The binder covered a patch of a bacterial TRAM domain-containing protein where β-strands presented leucine and isoleucine side chains, bordered by lysines and a loop containing histidine and proline. All structures and binding effects described here were computed, and would need experiments to confirm them.

Target sequence: MPDKPQKVVYIKHSKQGLGSIPIGAEGDVLLFIKHPVTTKLLVNFHIYGKAIVPLSSVKRVEEEDV

Starting sequence of the 88-residue minibinder: SLKREREVMEFLSPVLRILIRASRGAKGVPEELERKTNGEPALSGRTKRKIKAILKRYLARPLNDRSLRRIGEELVKVVDEHLAAIRQ

Modelled complex:
């Protein structure tokens, strides 16, 4: 079990228009909802609240490209 | 049946969003969740009963990040079992 939460940055709004999370908001992943047909995350974006976002809307913070 | 599997997985997002509102003090959440669960055509009666039992257990007390994670984990497990049973 990881000792600290996976961190992500919100990089792209979903087509659903879920509103108040600005691009660039950092959050801690509370839950990965992994399934072959869709993957979603429950994320605590701190002052912006908690949200369910598709994986494509975030980028991992602690592990950058290359 | 990718459409059916997607419908089942898409049921979880609204449920979790309702639970997030409950963690912030929203009222009427148990009734809203029961209506949402009962009205989901993609779920079997057995799966609906399991979901309702999980929700009842956790809604008996205030929700926090840990309980939201735990509820989410249990709901995903029940949904995965439902999908596995369809493929059987």
């Amino acid at each position: 079990m990881p000792d600290k939460p996976q961190k992500v940055v919100y990089i792209k709004h979903s087509k659903q228009g879920l509103g108040s999370i600005p691009i660039g908001a950092e959050g801690d992943v509370l839950l990965f909802i992994k399934h072959p047909v869709t993957t979603k995350l429950l994320v605590n974006f701190h002052i912006y609240g908690k949200a369910i976002v598709p994986l494509s809307s975030v980028k991992r913070v602690e592990e950058e490209d290359v | 049946s990718l459409k059916r599997e997607r419908e089942v997985m898409e049921f979880l997002s609204p449920v979790l969003r309702i639970l997030i509102r409950a963690s912030r003090g929203a009222k009427g959440v148990p009734e809203e969740l029961e209506r949402k669960t009962n009205g989901e055509p993609a779920l079997s009666g057995r799966t609906k009963r399991k979901i309702k039992a999980i929700l009842k257990r956790y809604l008996a007390r205030p929700l926090n990040d840990r309980s939201l994670r735990r509820i989410g984990e249990e709901l995903v497990k029940v949904v995965d079992e439902h999908l596995a049973a369809i493929r059987q």

Binder helices 1 and 4 formed the initial interface. On helix 1, L16, R17 and I20 covered the area around target L42, K50 and I52, while E5 and M9 lay against the loop containing target H35. On helix 4, D65 and L68 met target K50, V76 touched target I33, and L83 rested on target H35.

## Candidate 1: E10D/V76Q

Carrying E10D/V76Q, the binder was predicted to bind better than the starting design. Shortening residue 10 removed its salt bridge to target K40. At position 76, valine's contact with target I33 gave way to a glutamine that lay against target K34 and hydrogen-bonded to its backbone, something a valine side chain cannot do.

Binder M9 also gained packing against target I33 and K40, and binder L16 against target L31, although binder R17 lost a hydrogen bond to target Q16. The new contacts may have outweighed the losses, but neither substitution was tested alone. This candidate became the working design.

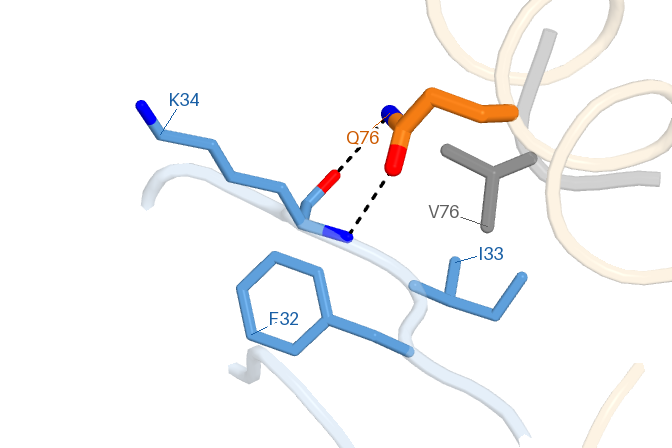
V76Q beside target F32, I33 and K34, with the old binder laid onto the new pose, the old side chain gray, the new one orange and target residues blue. Dashes in these pictures mark polar contacts in a single prediction; a bond that most other predictions lack is treated as absent in the text.

## Candidate 2: L19R/S23E

The binder bearing L19R/S23E was predicted to hold the target far less well than the working design. On helix 1, L19 had only grazed target L31, and S23 target K50. The variant could not be placed reliably, so its contacts were unknown. A charged arginine near a hydrophobic leucine may have been costly. Both substitutions were discarded.

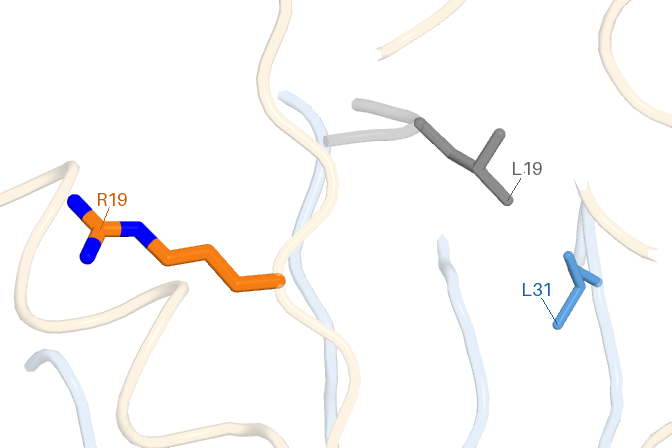
L19R near target L31, with the variant laid onto the earlier design's pose.

## Candidate 3: E5Q/V8Q/V79W

The set E5Q/V8Q/V79W fell far short of the working design in predicted binding. Binder E5 had made a backbone hydrogen bond to target H35, which binder V8 also brushed, while V79 on helix 4 sat at the fringe of target I33, K34 and H35. No dependable pose emerged. The much larger tryptophan might have crowded this region, although the glutamines could also have contributed. The set was dropped.

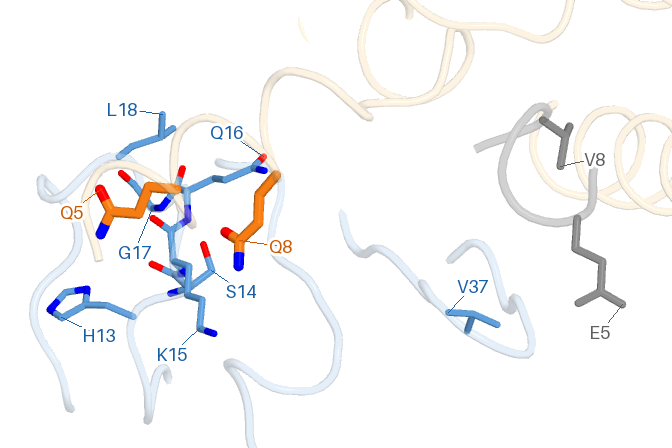
E5Q and V8Q laid onto the earlier design's pose, with target H13 through L18 and V37.

## Candidate 4: I18V/S23T/L83I

Once I18V/S23T/L83I was introduced, the modelled interaction weakened greatly. Binder L83 had rested against target P36, whereas I18 had no stable target contact and S23 scarcely reached target K50. The new binding geometry was uncertain. Threonine and isoleucine branch at the β-carbon and generally suit helices less well than leucine, but the contacts did not explain so large a loss from such modest changes. None was kept.

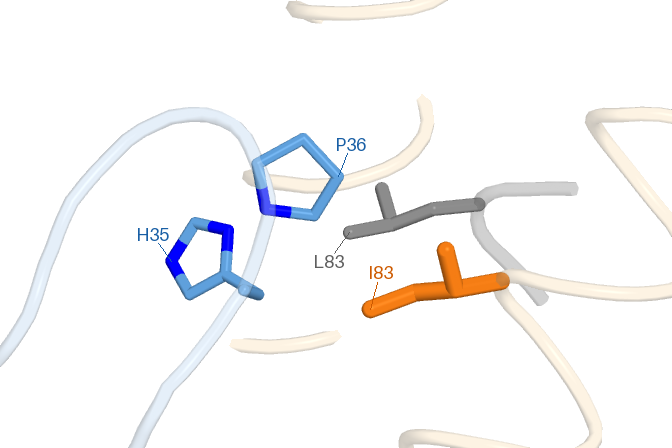
L83I beside target H35 and P36.

## Candidate 5: S13I/E31A/Y58F

With S13I/E31A/Y58F, the binder improved on the working design in computed binding. S13 on helix 1 had only skimmed target K40 and I52, whereas isoleucine packed against target I33 and I52. Positions 31 and 58, on helices 2 and 3, made no lasting target contact before or after.

The pose also shifted. Binder E5 and M9 met target P36, and D10 hydrogen-bonded to target H35, while E5 lost its backbone bond and M9 left target I33 and K40. Filling a hydrophobic space with I13 was the likeliest benefit, though it was not isolated. All three substitutions were carried forward.

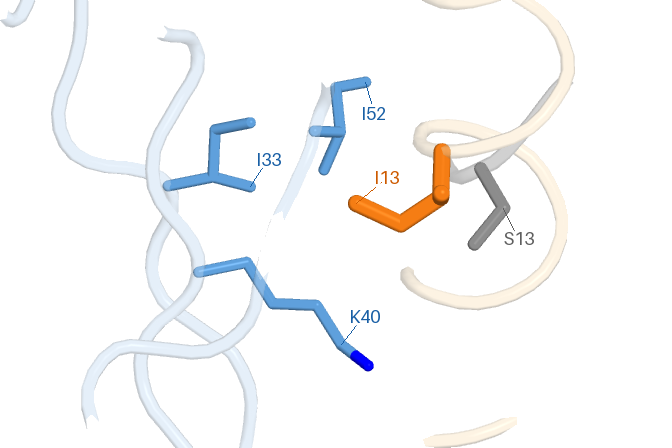
S13I with target I33, K40 and I52.

## Candidate 6: M9T/D65W/D80Y

The binder bearing M9T/D65W/D80Y was expected to bind less well than the working design. The shorter T9 kept contact with target H35 and P36 but lost K34. On helix 4, W65 still touched target L30 but lacked aspartate's hydrogen bond to target N44 and salt bridge to K50. Binder Y80 replaced a salt bridge to target K34 with packing. The aromatic rings apparently did not compensate for these combined losses, and the candidate was set aside.

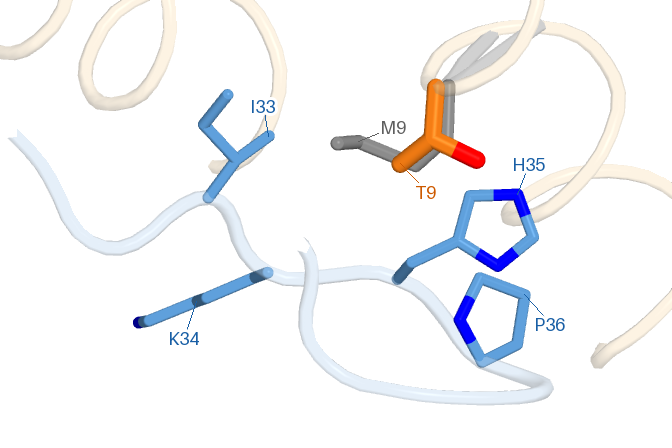
M9T beside target I33, K34, H35 and P36.

## Candidate 7: R69Q/Q76E

The pair R69Q/Q76E was predicted to underperform the working design by a wide margin. Binder Q76 had hydrogen-bonded to the backbone of target F32 and K34 and touched I33, while binder R69 lightly contacted target L30 and L31. The variant had no trustworthy pose. Charged glutamate cannot donate hydrogen bonds as glutamine does and may have been repelled by backbone carbonyls, although losing R69 could also have mattered. Neither change was retained.

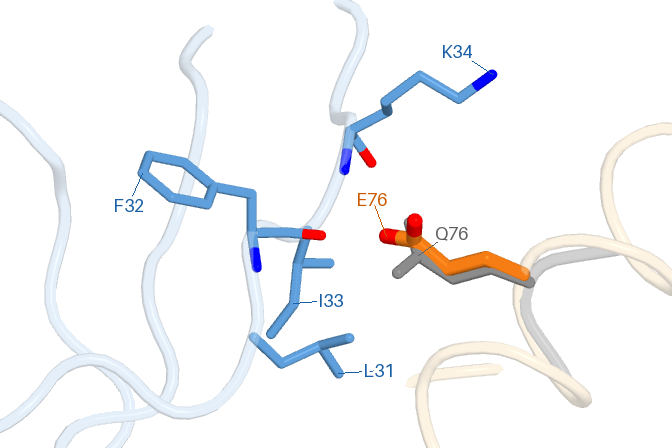
Q76E laid onto the earlier design's pose, beside target L31 through K34.

## Candidate 8: D10E/Q76V

Once D10E/Q76V restored two starting residues, the predicted interaction weakened relative to the working design. E10 lacked aspartate's hydrogen bond to target H35. V76 gave up the backbone bonds and the contact with target I33, and only brushed target L31. Binder E73 gained contact with target L31, but M9 left target P36 and D80 lost its salt bridge to target K34. The result agreed with candidate 1 without separating the two positions, and D10 and Q76 stayed.

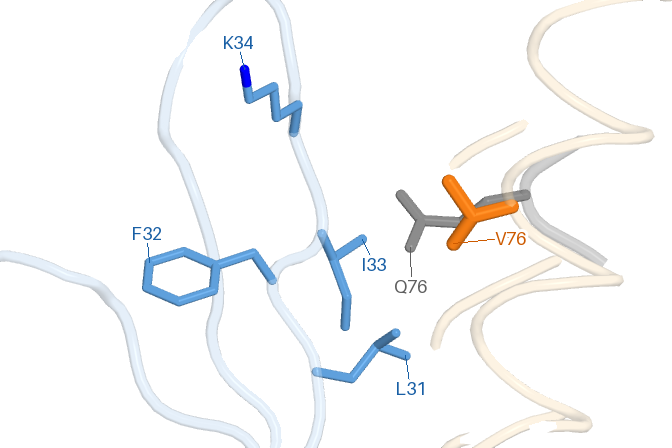
Q76V beside target L31 through K34.

## Candidate 9: P30E/Q76I

Carrying P30E/Q76I, the binder was about level with the working design in predicted binding. Position 30 on helix 2 had no regular target contact in either form. I76 lost the backbone hydrogen bonds but packed against target L31. Binder L68 gained contact with target L42, and D80 lost its bridge to target K34. Hydrophobic packing thus seemed able to replace glutamine's bonds, suggesting that D10E had contributed to the preceding loss. The working design was unchanged.

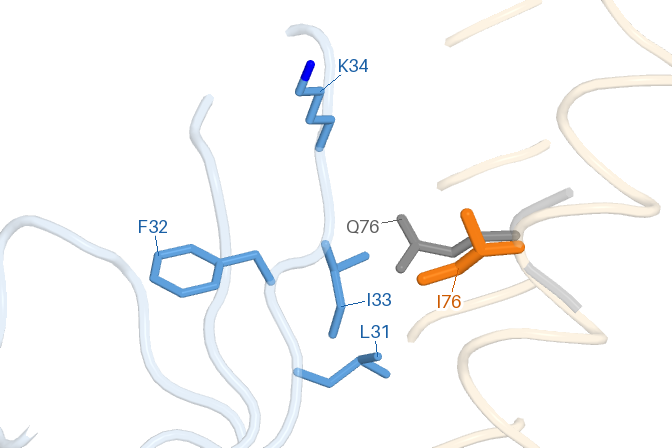
Q76I beside target L31 through K34.

## Candidate 10: E5M/D10L/Q76R

The binder bearing E5M/D10L/Q76R was computed to bind far worse than the working design. Binder E5 had lain against target P36, D10 had bonded to target H35, and Q76 to the target backbone. No reliable complex was obtained. Leucine could not preserve the bond to H35, and arginine may have brought unfavorable charge near target K34, but the cause remained unresolved. The candidate was rejected.

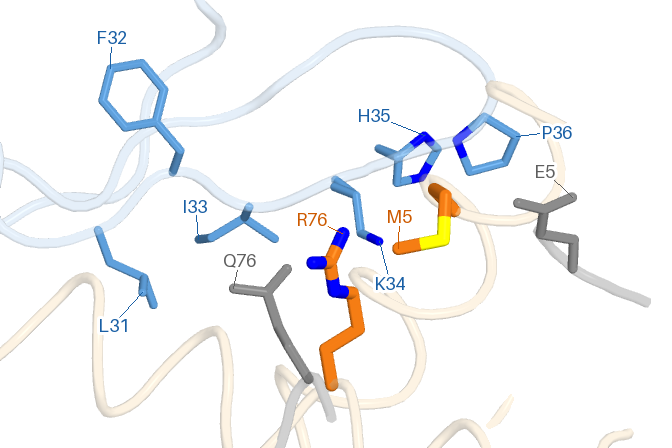
Q76R and E5M laid onto the earlier design's pose, with target L31 through P36.

## Candidate 11: D65N/K77E/D80L

The helix 4 set D65N/K77E/D80L outperformed the working design in predicted binding. Neutral N65 hydrogen-bonded to target K50, giving up aspartate's salt bridge and its contacts with target L30 and N44. L80 only grazed target K34, where aspartate had formed a salt bridge, and position 77 still made no consistent contact. Binder L68 gained packing against target L42, while I20 lost it against target I52.

These contacts did not readily explain the gain. Exposed salt bridges may have contributed little here, since pairing charges requires stripping away some of their water. The set entered the working design.

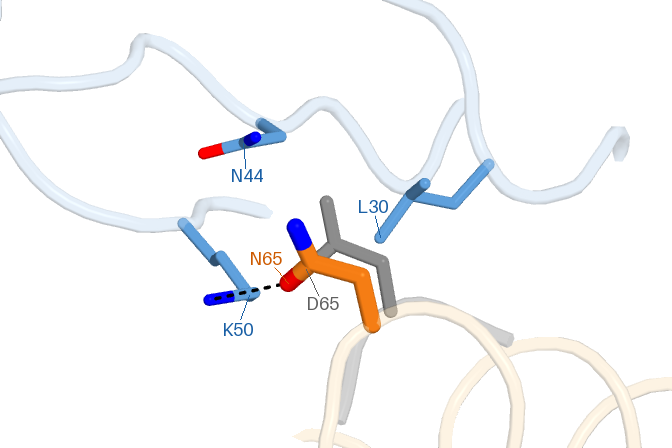
D65N with target L30, N44 and K50.

## Candidate 12: I13M

Once I13M was introduced, the computed interaction became weaker than that of the working design. Methionine touched the same target residues as isoleucine, I33, K40 and I52, and binder E73 gained contact with target L31, so no lost contact accounted for the decline. The compact isoleucine probably fitted better, or lost less freedom on binding than the flexible methionine. I13 was retained.

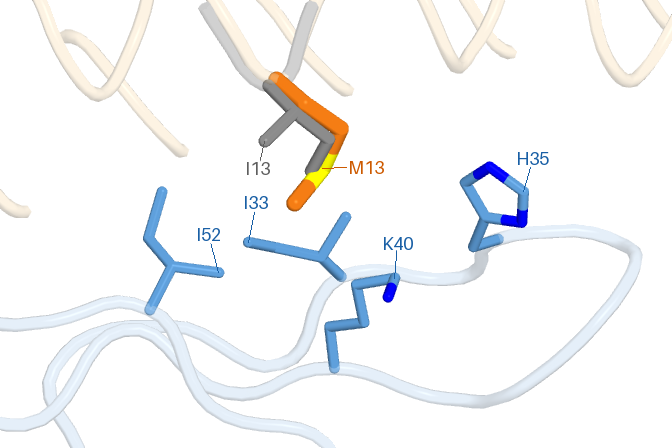
I13M among target I33, H35, K40 and I52.

## Candidate 13: P14A

Carrying P14A, the binder surpassed the working design in predicted binding. Neither residue made sustained contact with the target, but neighboring I13 gained packing against target H35, and binder R17 hydrogen-bonded to the backbone of target I52. Proline lacks the amide hydrogen needed for regular helical bonding, whereas alanine strongly favors helices. A more regular helix 1 probably presented its interface residues better. A14 was carried forward.

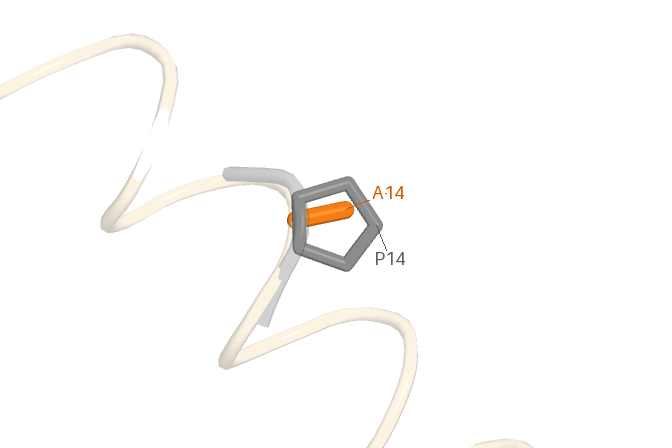
P14A, with no target residue close enough to be drawn.

## Candidate 14: L16F/R69L

The binder bearing L16F/R69L was predicted to grip the target less well than the working design. F16 kept leucine's contacts with target I33 and I52 and added L31. Binder R69, however, had packed against target L30 and bonded to its backbone, whereas L69 hardly reached it. Binder R17 also lost its bond to the backbone of target I52. The lost hydrogen bonds may have outweighed the extra packing, and the pair was discarded.

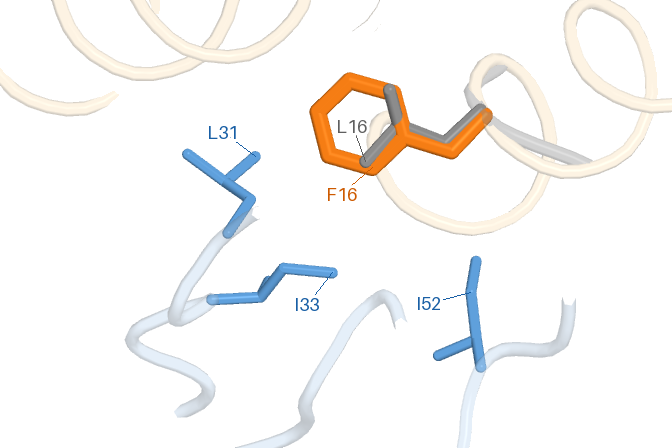
L16F with target L31, I33 and I52.

## Candidate 15: S23T/K50R/A85E

The set S23T/K50R/A85E roughly matched the working design in modelled binding. T23 came just within reach of target K50, while the binder's own positions 50 and 85, on helices 3 and 4, remained without stable target contacts. The tolerance of S23T here suggested that I18V or L83I had driven the loss in candidate 4, although the surrounding sequence differed. The set was not adopted.

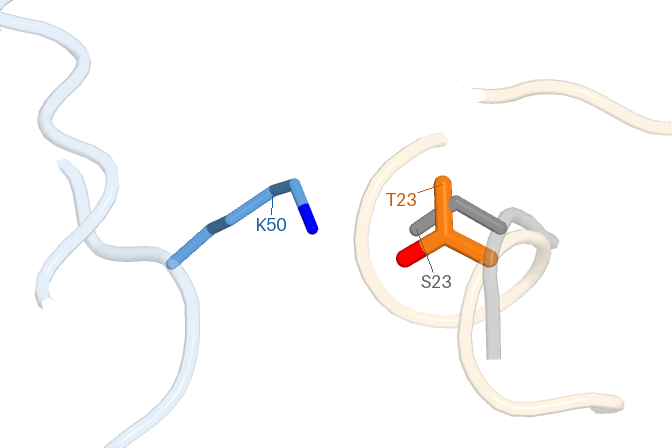
S23T near target K50.

## Candidate 16: I13V/N65T/Q76F

Once I13V/N65T/Q76F was introduced, the predicted interaction remained about as strong as in the working design. The smaller V13 kept only target I52, losing I33, H35 and K40. T65 preserved the hydrogen bond to target K50 and added packing against it and target L30. F76 exchanged backbone bonds for contact with target I33. Binder E5 and M9 moved from target P36 to V37, and E5 met target H35 as D10 lost its bond there. Gains and losses appeared to balance, and the substitutions were not kept.

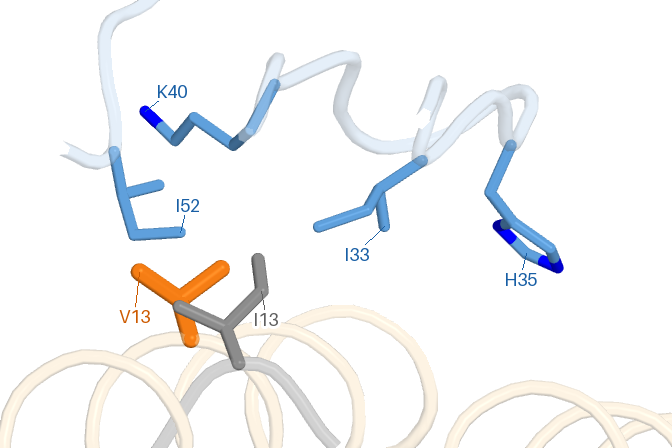
I13V with target I33, H35, K40 and I52.

## The final design

Candidate 13 was the best design overall, with far better predicted binding than the start and a confidently modelled interface. It carried E10D/S13I/P14A/E31A/Y58F/D65N/V76Q/K77E/D80L.

Final sequence: SLKREREVMDFLIAVLRILIRASRGAKGVPAELERKTNGEPALSGRTKRKIKAILKRFLARPLNNRSLRRIGEELQEVVLEHLAAIRQ

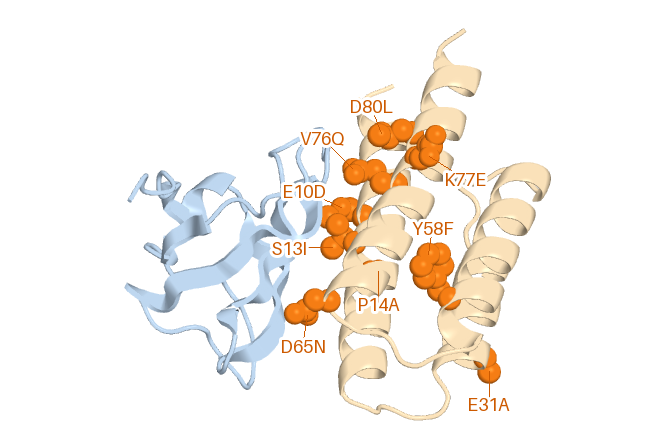
The final complex, with the target pale blue, the binder pale orange and side chains that differ from the start as orange spheres.

## What the target wanted from a binder

The predictions favored aliphatic side chains at binder positions 13, 16, 20 and 68, covering target I33, L42 and I52. At position 13, isoleucine did better than methionine, and valine was tolerated alongside other changes. Alanine was preferred to proline at position 14, probably for helix geometry. Binder L2, E5, R6 and M9 covered the loop at target H35 and P36, where the short D10 supplied a hydrogen bond.

Around this core, the favored design hydrogen-bonded to the target backbone through R17, R69 and Q76, and to target K50 through a small neutral residue at position 65. Position 76 also accepted isoleucine or phenylalanine in combination with other substitutions. Salt bridges to the target's lysines appeared dispensable. The predictions disfavored sets that placed a charge at binder position 19 or 76, replaced R69, or put large aromatics at 16, 65 or 79, although none of those changes was tested alone.